Student: The target is a transporter associated domain-containing protein from Mycobacteriaceae: LARISAITASPSSVEGTTGTGWRVSGLLRIDEVAAATGFRAPEGPYETIGGLVLREIGHIPAAGETVKLPALDPDGLLDPVLRWQARVIRMDGRRIDVLELTEIDAHAEAPGGRR

The starting nanobody, numbered sequentially along its chain, is: EVQLQASGGGLVQAGGSLRLSCAASRSIDRFALVGWYRQAPGKQRELVASISSEDKTYYPDSVKGRFAISRDNAENTVYLQMNSLKPEDTAVYYCNTIGWNFREFWGQGTQVTVSS

Tutor: Every structure and outcome here is predicted, and none rests on a binding measurement.

Student: What's the predicted binding outcome of L33Q/F102G?

Tutor: A large reduction. In the starting binder, L33 in CDR1 rests against the target's G58, H59 and I60, and F102 in CDR3 against its G50, L54, R95 and I96. The candidate cannot be placed reliably. Glutamine is polar and glycine has no side chain, so lost hydrophobic contact is a plausible cause.

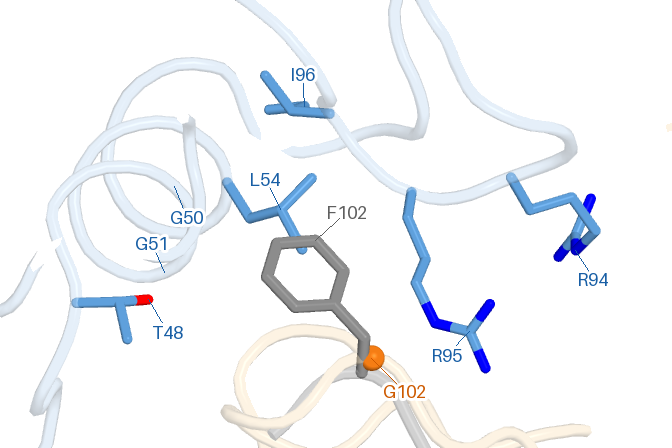
F102G overlaid on the earlier pose near target G50, L54 and R95, with the old side chain gray, the new residue orange and the target blue. Throughout, dashed lines are the polar contacts of just the one model drawn; only those that persist from model to model count as bonds in the text.

Student: Is binding predicted to be lost with L33K/F102W?

Tutor: Yes, it declines sharply, with no trustworthy pose. Lysine brings charge to where leucine meets the target's I60, and tryptophan may be too bulky for the phenylalanine's site. Either could be responsible.

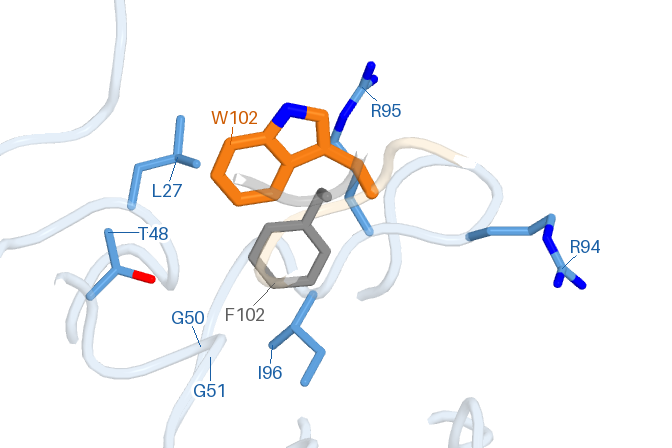
F102W overlaid on the earlier pose near target L27, G50 and R95.

Student: If the S53A/E104Y variant were made, would it be expected to lose grip on the target?

Tutor: Yes, its grip would loosen greatly. The binder's S53 in CDR2 hydrogen-bonds to target R55, and its E104 in CDR3 forms a salt bridge with target R94. Alanine cannot make that hydrogen bond and tyrosine lacks the charge, which may explain why no dependable pose emerges.

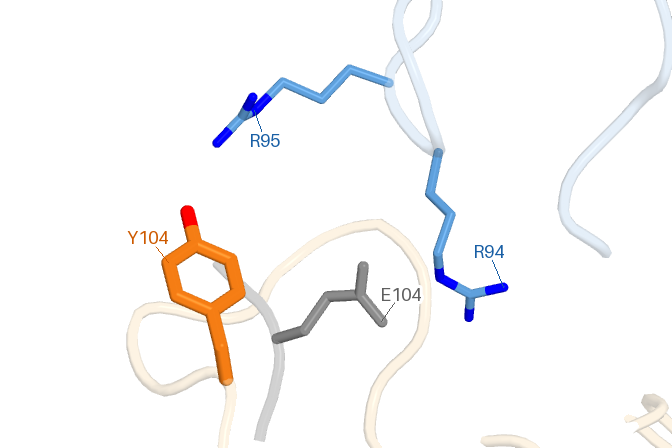
E104Y overlaid on the earlier pose beside target R94 and R95.

Student: What's the computed outcome of S50K/S52T?

Tutor: A large reduction in binding. These CDR2 serines hydrogen-bond to the target's backbone, S50 at G58 and S52 at R55. The new pose is uncertain, but such close approaches probably leave little room for a long lysine, or perhaps even threonine's extra methyl.

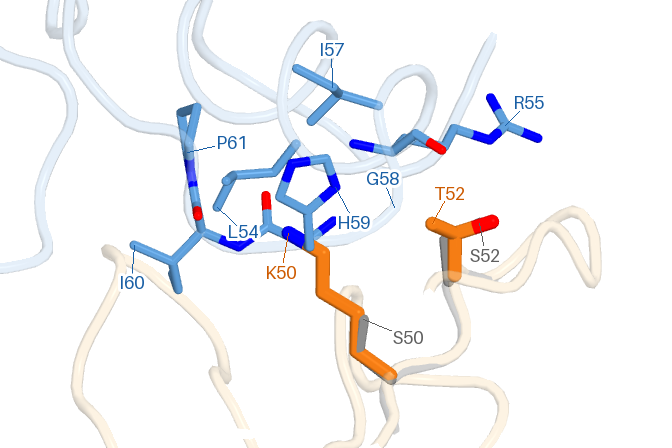
S50K/S52T overlaid on the earlier pose near target R55, G58 and H59.

Student: Is binding lost in the model with S50L/F102T?

Tutor: Yes, it declines steeply, and the binder finds no convincing placement. Leucine has no hydroxyl to offer the backbone of target G58, while threonine is presumably too short to replace the ring lying against target L54 and R95.

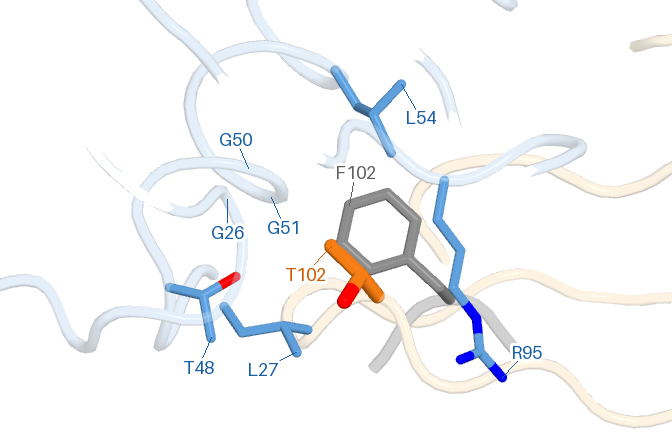
F102T with target G50, L54 and R95.

Student: Would a Y58T/W100V variant be expected to lose grip?

Tutor: Yes, a great deal. The binder's Y58 in CDR2 leans on target H59, and its W100 in CDR3 spans target P45, Y46, G51 and R55. Small branched side chains probably cannot cover those surfaces, though the pose is too doubtful to show what remains.

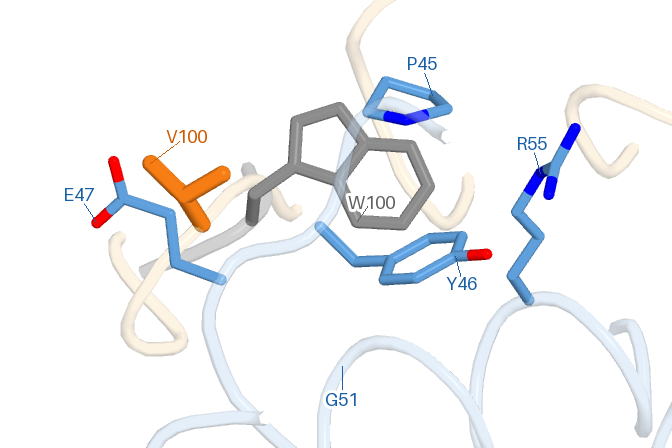
W100V with target P45, Y46, G51 and R55.

Student: What's the predicted outcome of E54I/K56R?

Tutor: A large improvement, making this the best design so far. In CDR2, E54 gives up its salt bridge with target R55, and isoleucine lies against both R55 and E56 instead. The binder's R56 keeps the lysine's salt bridge to target E56 and adds close contact, despite nearing the like-charged target R114. The binder's F102 also reaches target L27. A snugger fit may outweigh the lost charge pair, but neither substitution can take the credit alone.

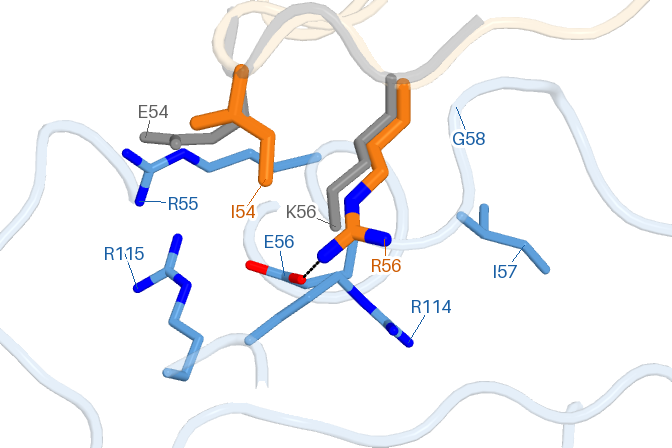
E54I/K56R with target R55, E56 and R114.

Student: With that pair carried forward, is binding predicted to be lost with S50Y/I54G?

Tutor: Yes, it declines sharply, and no reliable pose is found. Tyrosine may crowd the spot where serine bonds to target G58, and glycine removes the side chain lying against target R55 and E56.

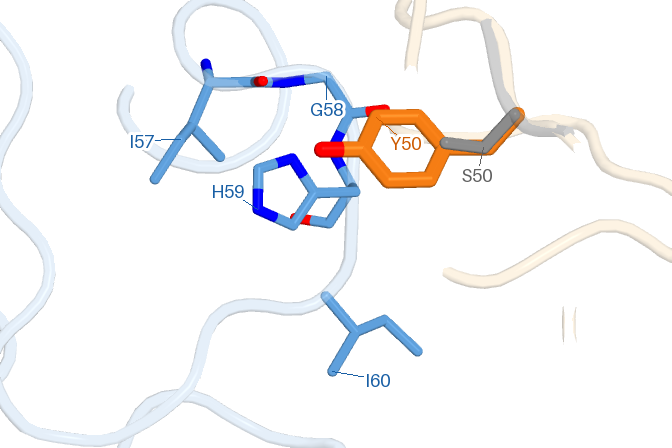
S50Y overlaid on the earlier pose near target G58, H59 and I60.

Student: If the S53D/I98L variant were made, would its modelled grip loosen?

Tutor: No, it would tighten, and this becomes the best design so far. The binder's S53 by now only grazes target R55, whereas aspartate settles against it and forms a salt bridge. In CDR3, L98 touches target I60 just as isoleucine does. The new charge pair is the likelier explanation, although the substitutions come together.

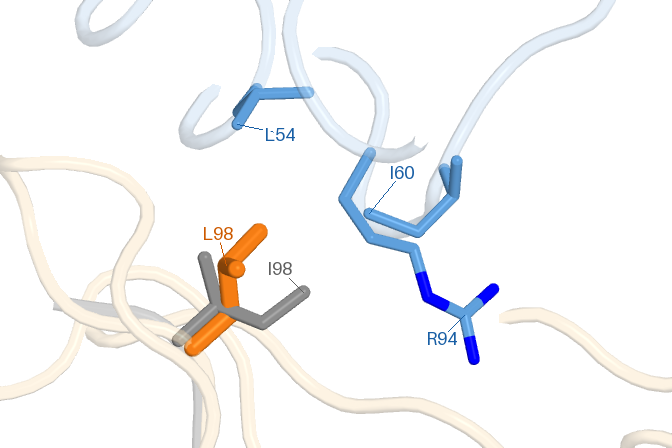
I98L with target L54, I60 and R94.

Student: Building on that, what's the predicted outcome of I54Y/N101I?

Tutor: A large reduction, without a credible pose. The binder's I54 sits against target R55, where a tyrosine ring may fit poorly. N101 in CDR3 has no lasting target contact, so any effect of replacing it might come through the shape of the loop bearing W100 and F102.

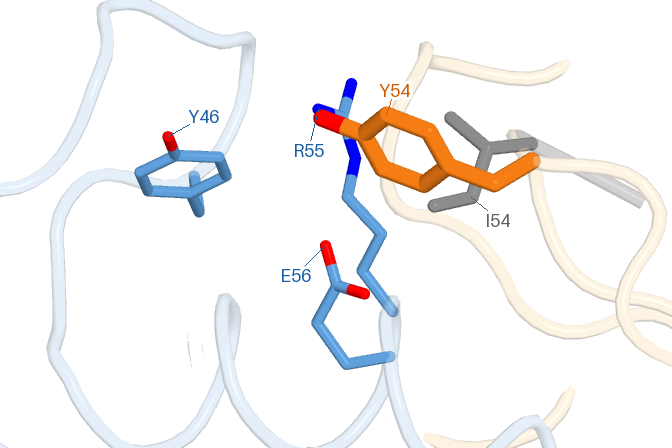
I54Y overlaid on the earlier pose near target Y46, R55 and E56.

Student: Is binding expected to be lost with S52A/F102L?

Tutor: Yes, it declines. A52 still touches target R55 but loses the hydrogen bond to its backbone. L102 keeps target R95 while letting go of L27 and L54. The binder's L33 also parts from target I60, and its S50 from target H59. Hydrophobic character alone seems insufficient to reproduce the phenylalanine's contacts.

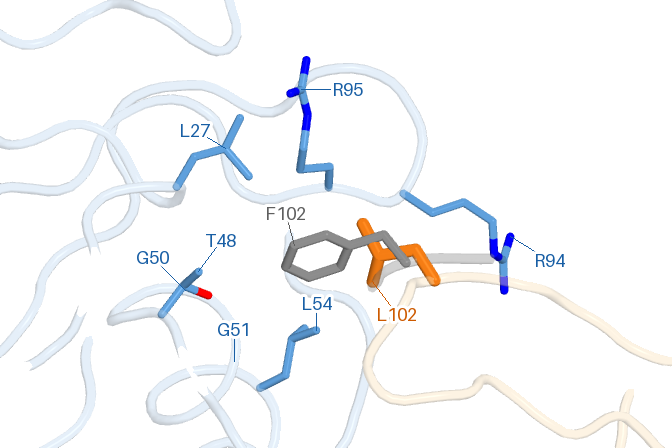
F102L with target L27, L54 and R95.

Student: Would an I54K/E104M variant be predicted to lose grip?

Tutor: Yes, its grip would loosen greatly. K54 still touches target R55 but sets one positive charge beside another. M104 touches target R94 without the salt bridge. The binder's L98 gains contact with target L54 and R94, yet the backbone bond from its S52 goes, as do some contacts of its L33 and S50. Both substitutions appear to suit the target's arginines less well.

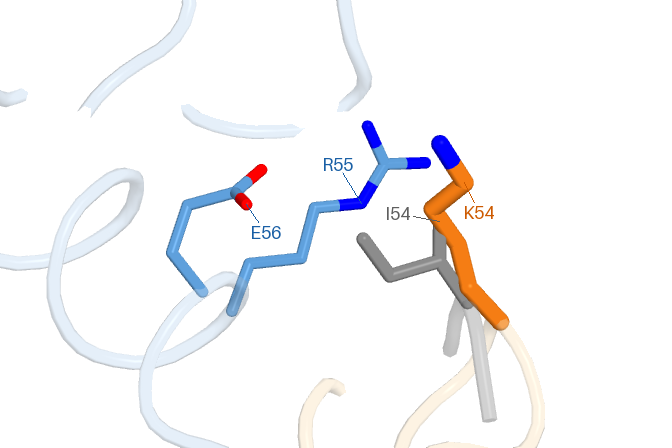
I54K with target R55 and E56.

Student: What's the modelled binding outcome of S50N/I54S?

Tutor: A large reduction. N50 loses serine's bond to target G58 and only brushes H59 and I60, while S54 no longer holds contact with target R55. The binder's S52 also leaves R55, and its R56 sits less closely against target E56. This suggests that CDR2 loosens as a whole.

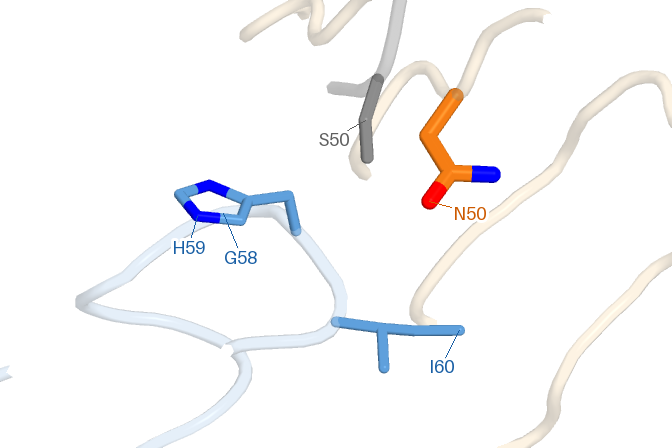
S50N with target G58, H59 and I60.

Student: Is binding predicted to be lost with L98S/F102K?

Tutor: Yes, it declines steeply. S98 trades contact with target I60 for a hydrogen bond to target R94, which the binder's N96 now bonds to as well. K102 loses target L27 and L54 and scarcely reaches R95, and the binder's R56 drops its bond to the backbone of target E56. The added hydrogen bonds apparently cannot repay these losses.

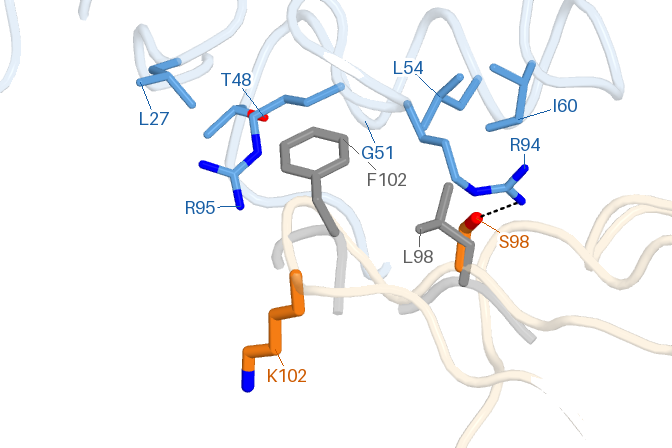
L98S/F102K with target L27, L54, I60, R94 and R95.

Student: If the S52A/Y58W variant were made, would it lose grip in the model?

Tutor: Yes, by a wide margin. A52 again touches target R55 without bonding to its backbone, and W58 meets target H59 as tyrosine does. The missing bond may contribute, but the contacts don't explain why this fares worse than the earlier candidate with S52A.

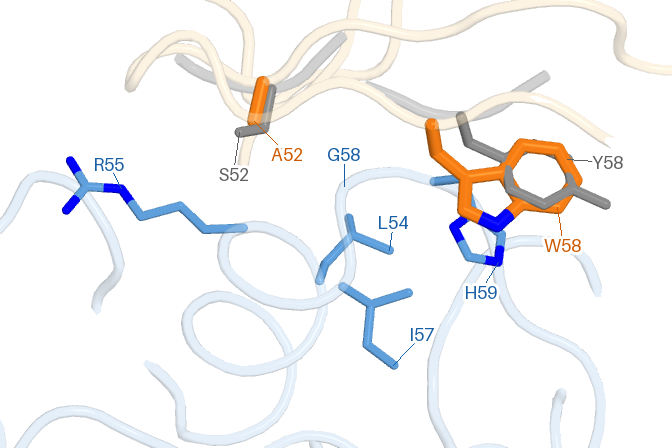
S52A/Y58W with target R55, G58 and H59.

Student: What's the predicted outcome of R56Y/F102L?

Tutor: A large reduction. The binder's R56 holds target E56 through a salt bridge, a backbone hydrogen bond and close contact, whereas tyrosine hardly reaches it. L102 again retains only target R95. The binder's L98 picks up target L54, but its S52 leaves target R55 and its S50 slips from H59. Weakening both loops probably accounts for the drop.

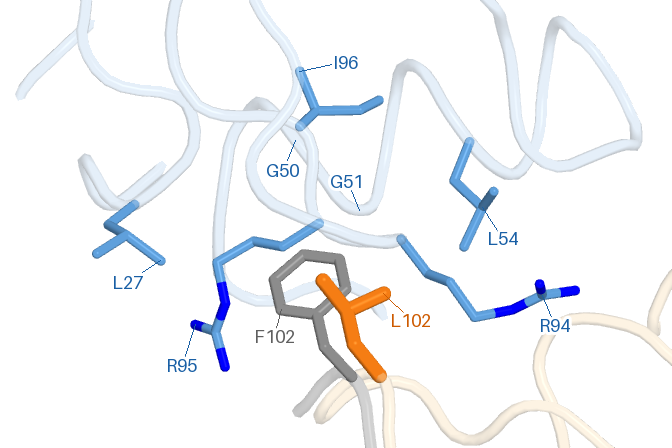
F102L with target L27, L54 and R95.

Student: Is computed binding lost with S52Y/W100T?

Tutor: Yes, it declines sharply, and the pose is unresolved. Tyrosine may be too large for serine's place by the backbone of target R55, and threonine too small to stretch from target P45 and Y46 to R55 as tryptophan does.

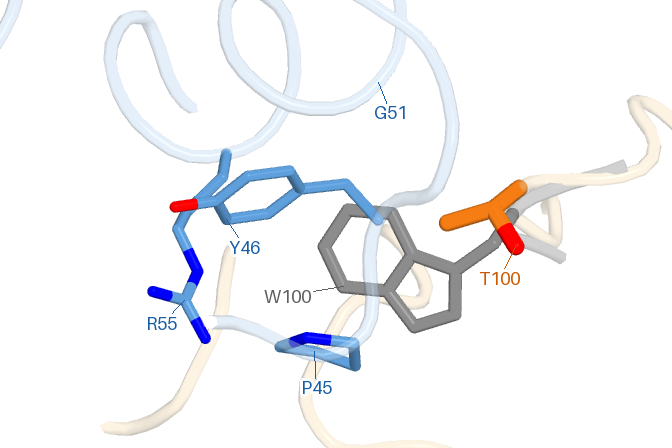
W100T overlaid on the earlier pose near target P45, Y46, G51 and R55.

Student: Would a V34M/E104D variant be expected to lose grip?

Tutor: No, its grip would tighten, so both substitutions are kept. D104 preserves the salt bridge to target R94 with less surface contact, and the binder's N96 gains a hydrogen bond to that arginine. The shorter acid may position R94 more favorably. Neither valine nor methionine at CDR1 position 34 steadily touches the target, though an indirect contribution is possible.

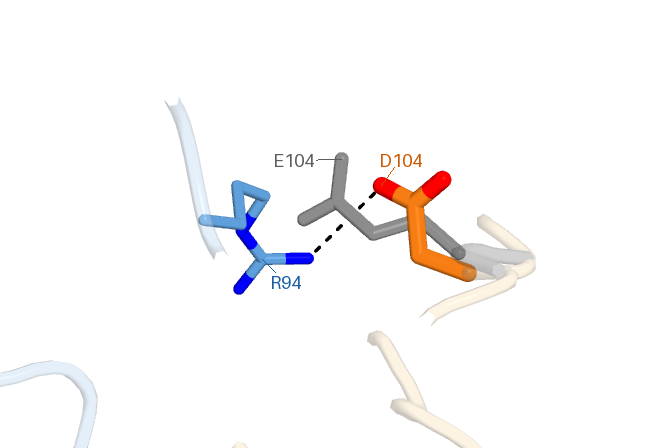
E104D with target R94.

Student: Which design is best overall?

Tutor: The one carrying V34M/S53D/E54I/K56R/I98L/E104D, which has a confidently modelled interface and is predicted to bind far better than the start: EVQLQASGGGLVQAGGSLRLSCAASRSIDRFALMGWYRQAPGKQRELVASISDIDRTYYPDSVKGRFAISRDNAENTVYLQMNSLKPEDTAVYYCNTLGWNFRDFWGQGTQVTVSS

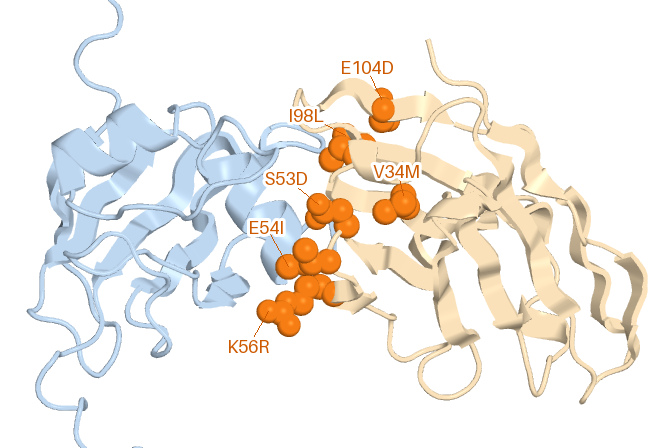
The final complex, with the target pale blue, the binder pale orange and the side chains that differ from the start as orange spheres.

Student: What does this target want from a binder?

Tutor: The predictions favor acids facing its arginines and a base facing its glutamate. The binder's D53 pairs with target R55, its D104 with target R94, and its R56 with target E56. The binder's N96 and framework Y37 also hydrogen-bond to R94, while isoleucine at binder position 54 lies against R55.

They also favor keeping the binder's aromatic and hydrophobic contacts: W100 across target P45, Y46, G51 and R55; F102 against target L27, G50, G51, L54 and R95; L33 against target L54, G58, H59 and I60; and Y58 on target H59. At binder positions 50 and 52, small serines suit the backbone of target G58 and R55.

The predictions argue against replacing those serines, shrinking W100, exchanging F102 even for leucine or tryptophan, removing the charge at binder positions 56 or 104, or putting lysine beside target R55. Since every candidate changes two residues, each single preference remains an inference.